Q: The target is a polymerase nucleotidyl transferase domain-containing protein from Acidobacteriota: MRPEIESKRERIAEICRKYHVRRLAVFGSAVRSDFDPKHSDIDLLLELGSTLETRAEDYFGFTREVEELFGRDVDIVESGAVKNRIVREEIDRTKVLLYAA

The starting binder is an antibody Fv: VH: QVQLQQSGPGLVKPSGTLSLTCAVSGASISRAYLYSWVRQSPGRGLEWIGGIIGKKYTYYSPSLKSRVTMSVDQPKNQFSLHLTSVTAADTAVYYCARDDDGSDYWGQGTLVTVSS VL: DIQLTQSPSSLSVSVGDRVTITCRASQAIDVHLAWYQQKPGKAPKLLLYAADNLQSGVPSRFSGSGSGTDFTLTISSLQPEDFATYYCQHLGRISFFGGGTKVEIK

Backbone model:
Amino acid sequence: MRPEIESKRERIAEICRKYHVRRLAVFGSAVRSDFDPKHSDIDLLLELGSTLETRAEDYFGFTREVEELFGRDVDIVESGAVKNRIVREEIDRTKVLLYAA
Amino acid sequence: QVQLQQSGPGLVKPSGTLSLTCAVSGASISRAYLYSWVRQSPGRGLEWIGGIIGKKYTYYSPSLKSRVTMSVDQPKNQFSLHLTSVTAADTAVYYCARDDDGSDYWGQGTLVTVSS
Amino acid sequence: DIQLTQSPSSLSVSVGDRVTITCRASQAIDVHLAWYQQKPGKAPKLLLYAADNLQSGVPSRFSGSGSGTDFTLTISSLQPEDFATYYCQHLGRISFFGGGTKVEIK
């Protein structure tokens, strides 16, 4: 996992607690040595523990604060939304856990 | 309700680049699915060329890997194929598809002829 | 590389016949195999996915079986609209098609 992400683990955990995140992982190029910090999006796998009523607020609030923290767009995939086997296997091959409640 | 509509030239000169585009309607191109290109030459069966997940994850047939690239244009909801250094052997009907546990949606097909 | 070998390459059959087509993979692919029907001038049509799951809108006379390396497509009672070429496909990060089986009128 890249040092720029690793150094932010404490702040990531604070954001995750604030927005009721159950699990957060980074995957794809942000895990590999070929990550271009200037041009690459950060790919995140998000599992929210929000109620039905708070889910949208938590999703957008989380997204905003994480983008602010990293200074770039993040690309969020909710773990329940990935139904394609090949996509799921690719995420699972590369993912690194950042936070678990 | 999902539809794939292909576009691109049907004639390419030898040593040139074959370029095709597939427009997706009824769904957004997302990382939830693999989008692929398949071709079928006369007297040969179906040949998978490659696939793309989102904008970054590309997978190419080992036999074509050195000559193929694929990309996604998210704002236009399109994905594209580029095959370089073409010869007569690349003459085929080209299809785009959306892959899941099988390829459930297909483009209409584009005959591409490589000829002087 | 995974090679898929379809058998037979062609068969001549009559309406009402039971048709069996096999697909053998050069290495184990679990259940990650799909079957397609293709008619001249048309894109392939998905019949079955994950070896034995019937695609929505496909008649129940089509069925599939197998796992690992040996897979079968069965048409229990062939209808006039079933004369076509059939393909198997392994779907992974790299995908491969079988050579096809042409089903034609005896």

What is the site like?

A: It spans strands carrying D43, D75 and V77, nearby loops, and a helical stretch including R85 and I86. Target residues have no prefix, while H: and L: mark the binder's heavy and light chains, each numbered sequentially. Every verdict on binding comes from a predicted interface, so structures and outcomes alike are computed, not measured.

Q: What do H:Y57F and H:Y59M do together in CDR-H2?

A: H:Y57 rests against G28 and hydrogen-bonds to D43, while H:Y59 hydrogen-bonds to E90. Computed binding stays about level, so the starting design remains the incumbent. Phenylalanine meets E90, methionine meets I86, and H:R31 leaves V77. New packing may offset the lost hydrogen bonds.

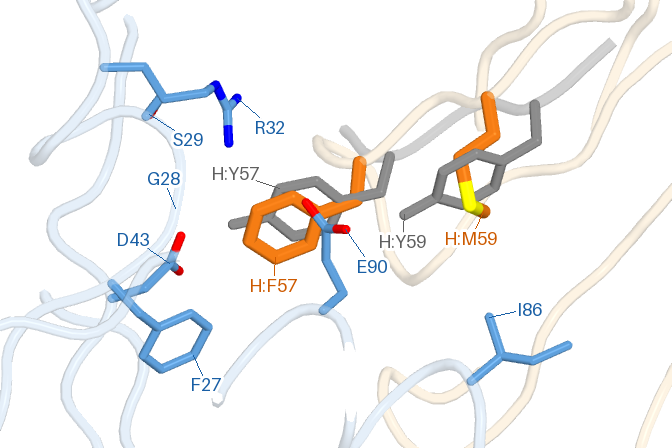
H:Y57F and H:Y59M near D43, I86 and E90, with old side chains gray, new ones orange and target residues blue. In every panel, a dashed line is a polar contact in that particular model; only those that persist from model to model count as bonds in the text.

Q: And L:G92L in CDR-L3?

A: The glycine only grazes R85 and I86. This mutant is predicted to bind far worse and is dropped. No reliable pose emerges, so crowding by leucine is only a guess.

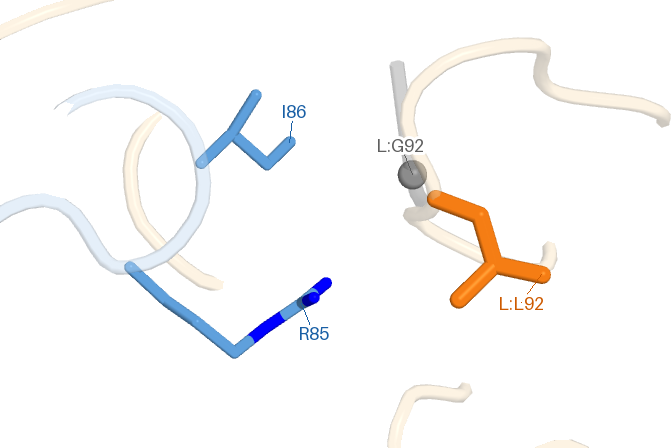
L:G92L laid onto the earlier design's pose, beside R85 and I86.

Q: What about H:D100V in CDR-H3?

A: The aspartate lightly brushes K83, N84 and R85. Computed binding hardly moves, and the incumbent stays. Valine and H:Y33 both settle against K83, and the valine's backbone hydrogen-bonds to N84, but these additions bring no clear benefit.

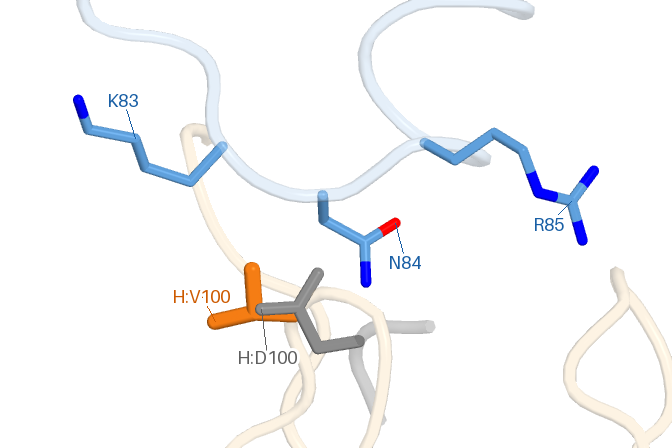
H:D100V with K83, N84 and R85.

Q: How does H:R31K fare in CDR-H1?

A: The arginine forms salt bridges with D43 and D75 and lies against D75 and V77. The mutant is predicted to bind about equally well and is not kept. Lysine preserves the bridges and packs against F27, D43, D75 and V77, apparently filling the same role.

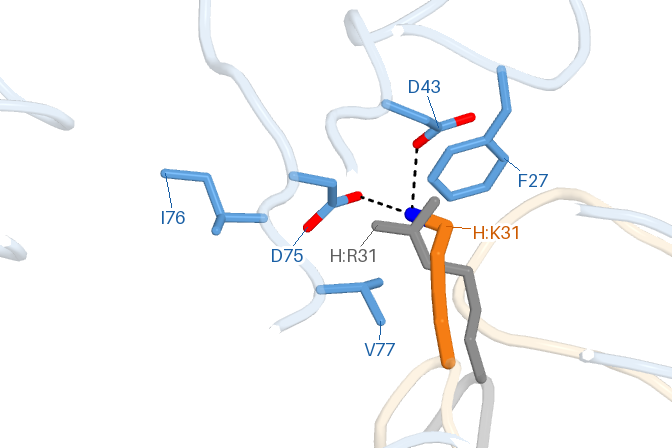
H:R31K among F27, D43, D75 and V77.

Q: What happens with L:L91Y?

A: This CDR-L3 leucine hydrogen-bonds to R85 through its backbone. Computed binding goes down, so leucine stays. The mutant cannot be placed with confidence; perhaps the larger ring disturbs the loop's fit.

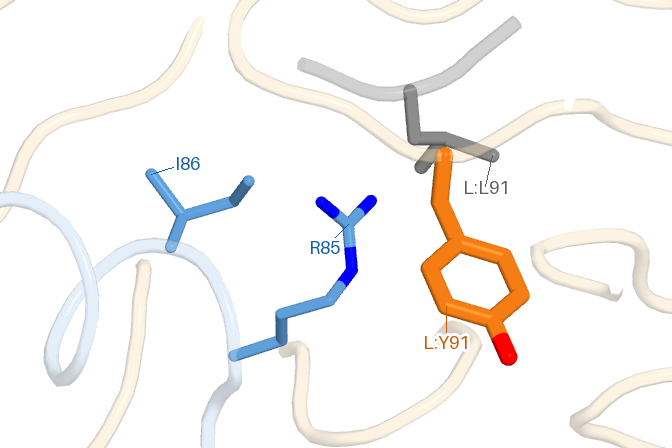
L:L91Y beside R85 and I86.

Q: And H:D100G?

A: Again, the aspartate makes only glancing contact with K83, N84 and R85. Computed binding goes up, making this the incumbent. Glycine's backbone hydrogen-bonds to N84, H:A32 pairs backbones with K83, H:Y33 leans on K83, and H:Y57 trades its D43 bond for R32. The H:L34 contact with I86 and the H:K56 bridge to D43 disappear. Since valine also reaches N84, glycine's advantage may be backbone freedom that lets neighbouring loops settle.

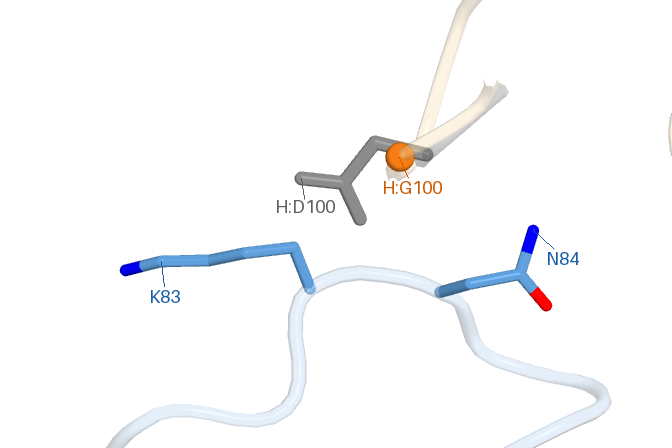
H:D100G near K83 and N84, with the old binder laid onto the new pose.

Q: What comes of H:R31L with H:D101E?

A: H:R31 bridges to D43 and D75 and touches V77. H:D101, in CDR-H3, has a backbone bond with K83 and a salt bridge with R88. The mutant is predicted to bind better, and both substitutions carry forward. Leucine nestles against F27, D43, D75 and V77, while glutamate keeps only the K83 bond. H:K56 regains D41 and D43, and H:Y57 returns from R32 to D43. Nonpolar packing may suit this patch despite its acids, but neither substitution can be credited alone.

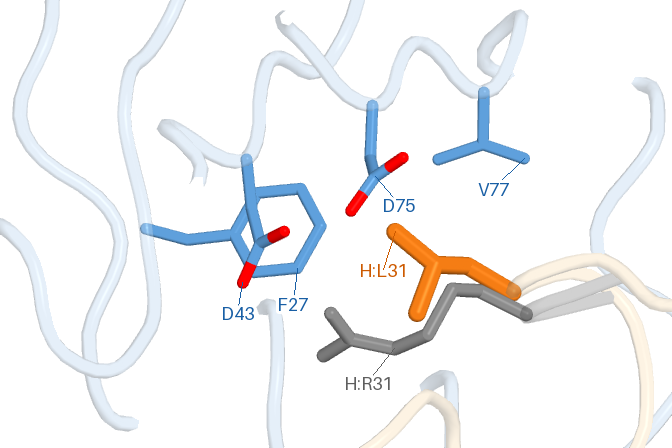
H:R31L among F27, D43, D75 and V77.

Q: How about H:A32K with H:D99Y?

A: Both original residues use backbone hydrogen bonds, H:A32 to K83 and N84, and H:D99 to N84. Computed binding goes down, and the pair is discarded. Those bonds survive, with lysine adding contact with A81 and V82 and tyrosine with N84, but H:E101 loses its K83 bond. Extra bulk at either position may displace CDR-H3.

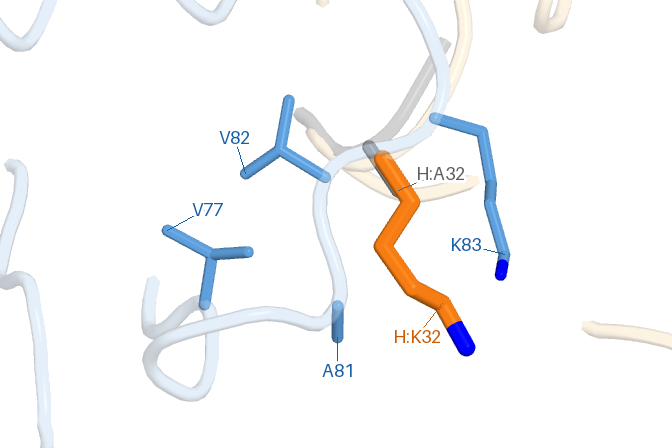
H:A32K near V77, A81, V82 and K83.

Q: What does L:G92D do?

A: The glycine sits just within reach of R85 and I86. This mutant is predicted to bind worse and is set aside. Aspartate gains a salt bridge to R85 but approaches the similarly charged E89. Meanwhile H:K56 loses its bonds to D41 and D43, and H:Y57 its bond to S29. Repulsion or a shifted fit may outweigh the new bridge.

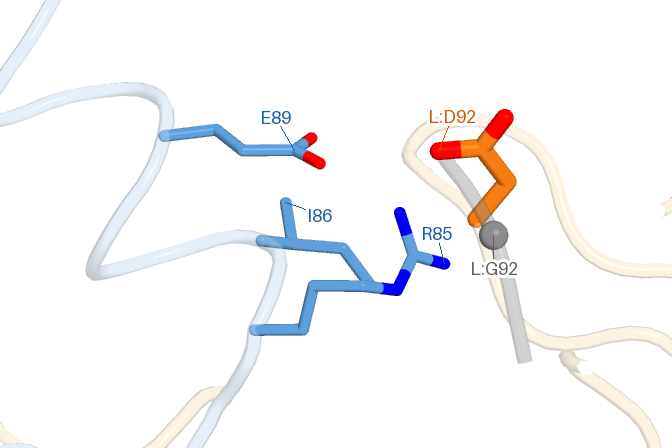
L:G92D with R85, I86 and E89.

Q: And H:Y33G together with H:K56I?

A: H:Y33 rests on K83. H:K56, in CDR-H2, hydrogen-bonds to S29 and the D41 backbone and bridges to D43. Computed binding goes down, so neither substitution is kept. Glycine merely skims V87, while isoleucine touches G28 and D43 and bonds to R32 through its backbone. H:Y57 gains contacts, but H:L31 leaves D75 and H:A32 loses its bonds to K83 and N84. A loosened CDR-H1 is plausible, though either substitution could be responsible.

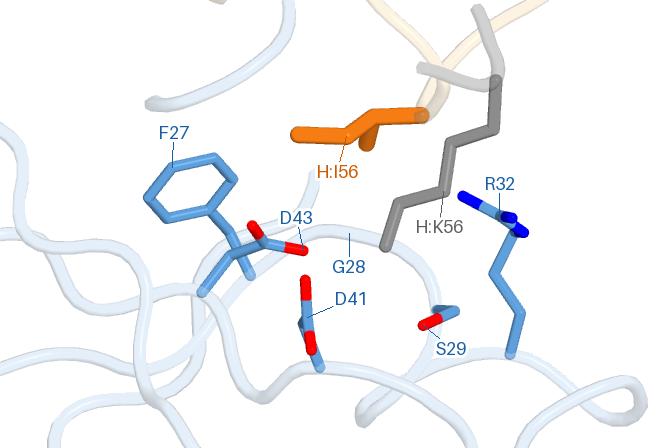
H:K56I near G28, S29, R32, D41 and D43.

Q: What about L:G92L on the current incumbent?

A: The glycine still only grazes R85 and I86. The mutant is predicted to bind worse, so glycine remains. Leucine makes no firmer contact, while H:K56 loses its D41 bond and H:E101 its K83 bond. Together with the aspartate result, this suggests the loop needs glycine's small size or flexibility.

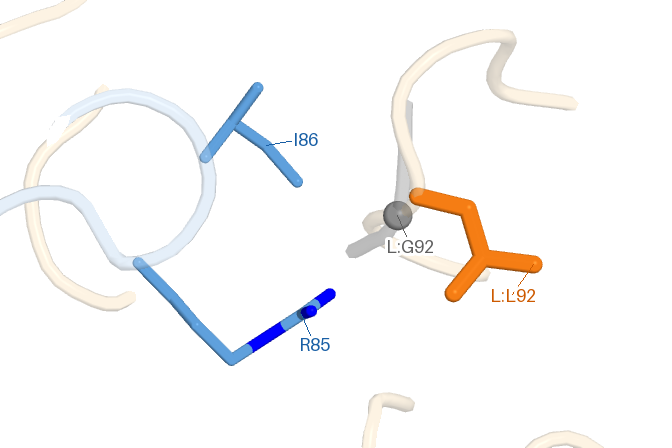
L:G92L beside R85 and I86.

Q: How does H:Y59H compare?

A: The tyrosine now lies against I86. Computed binding is essentially unchanged, and the incumbent holds. Histidine finds no lasting contact, suggesting that this packing contributes little.

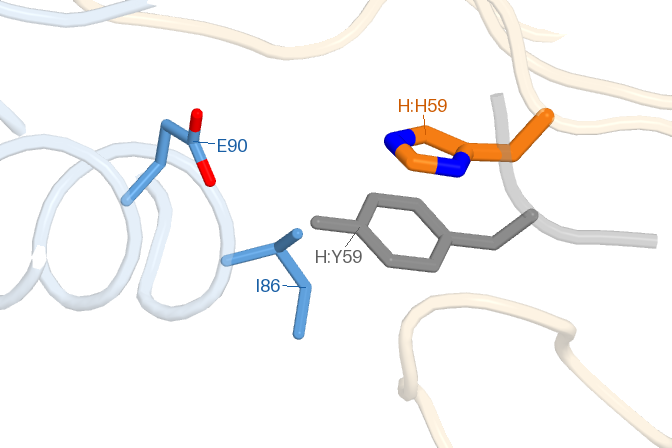
H:Y59H near I86 and E90.

Q: And L:H90D?

A: This CDR-L3 histidine scarcely reaches R85. The mutant is predicted to bind much as before and is not adopted. Aspartate has no stable partner, although H:K55 comes to rest on D41. The position is probably too peripheral to exploit R85's charge.

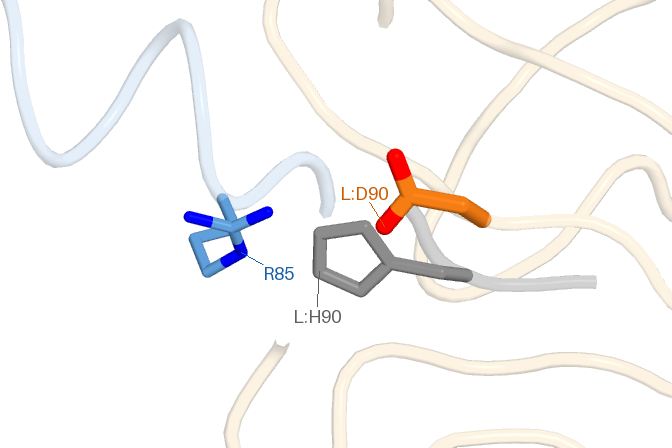
L:H90D with R85.

Q: What follows from H:L31Y with H:A32V?

A: The leucine contacts F27, D43, D75 and V77, and the alanine pairs backbones with K83 and N84. Computed binding holds roughly steady, leaving the incumbent in place. Tyrosine swaps D75 for V87 and hydrogen-bonds to D43, while valine keeps the backbone bonds and touches K83. Elsewhere, H:Y57 exchanges S29 and D43 for R32, H:Y59 bonds to E90, and H:L34 meets N84. Gains and losses may cancel.

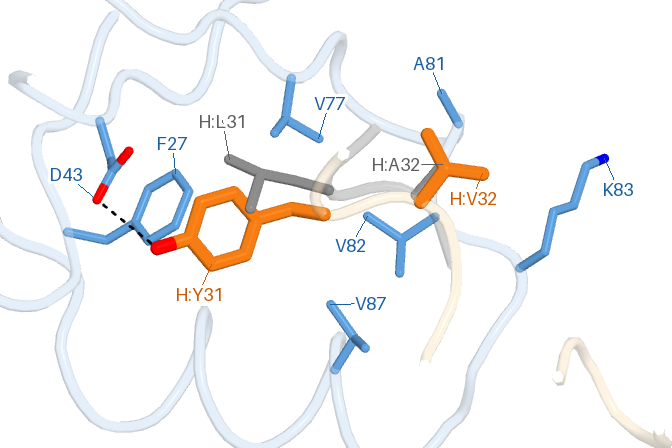
H:L31Y and H:A32V among F27, D43, V77, K83 and V87.

Q: What does H:Y57T do?

A: The tyrosine packs against G28 and E90 and hydrogen-bonds to D43 and the S29 backbone. Computed binding goes up, and this mutant becomes the incumbent. Threonine keeps E90 and hydrogen-bonds to R32. H:K55 settles against D41, while H:K56 releases S29, D41 and D43. A smaller polar residue may seat CDR-H2 more comfortably, though the contacts alone do not explain the gain.

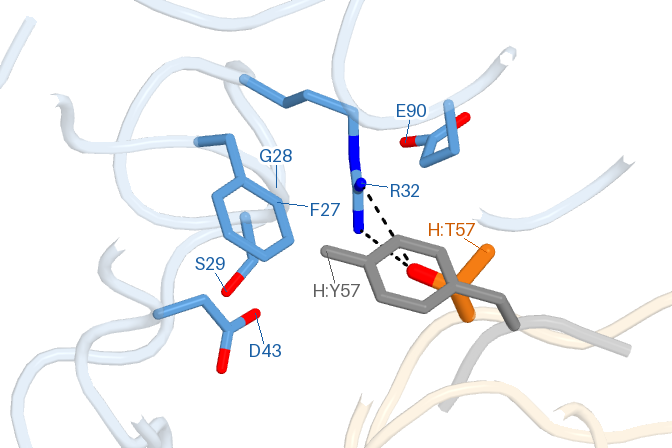
H:Y57T near G28, S29, R32, D43 and E90.

Q: Which design is best overall?

A: The one carrying H:R31L, H:Y57T, H:D100G and H:D101E: VH: QVQLQQSGPGLVKPSGTLSLTCAVSGASISLAYLYSWVRQSPGRGLEWIGGIIGKKTTYYSPSLKSRVTMSVDQPKNQFSLHLTSVTAADTAVYYCARDGEGSDYWGQGTLVTVSS VL: DIQLTQSPSSLSVSVGDRVTITCRASQAIDVHLAWYQQKPGKAPKLLLYAADNLQSGVPSRFSGSGSGTDFTLTISSLQPEDFATYYCQHLGRISFFGGGTKVEIK

It is predicted to bind far better than the start, with moderate confidence in its modelled interface.

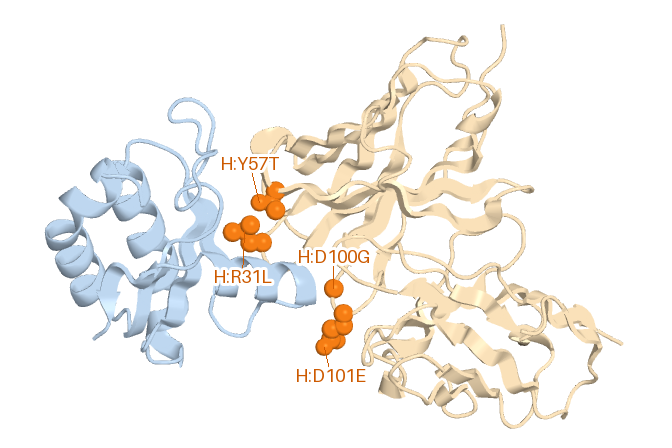
The whole final complex, with the target pale blue, the binder pale orange and side chains that differ from the start as orange spheres.

Q: So what does this target want from a binder?

A: The predictions favor backbone hydrogen bonds along K83, N84 and R85, supplied by H:A32, H:D99, H:G100, H:E101 and L:L91. Around them, H:Y33 covers K83, L:H32 engages R85, and nonpolar H:L34 and H:I53 meet I86.

They prefer glycine at H:100 and small, polar threonine at H:57. H:31 suits a side chain that packs against F27 and V77, with no positive charge required, although leucine's gain comes jointly with H:D101E. H:59 and L:90 tolerate the substitutions tried.

They argue against replacing L:G92, putting tyrosine at L:91, or combining H:A32K with H:D99Y or H:Y33G with H:K56I. An added contact or salt bridge is best judged alongside what the rest of the interface loses.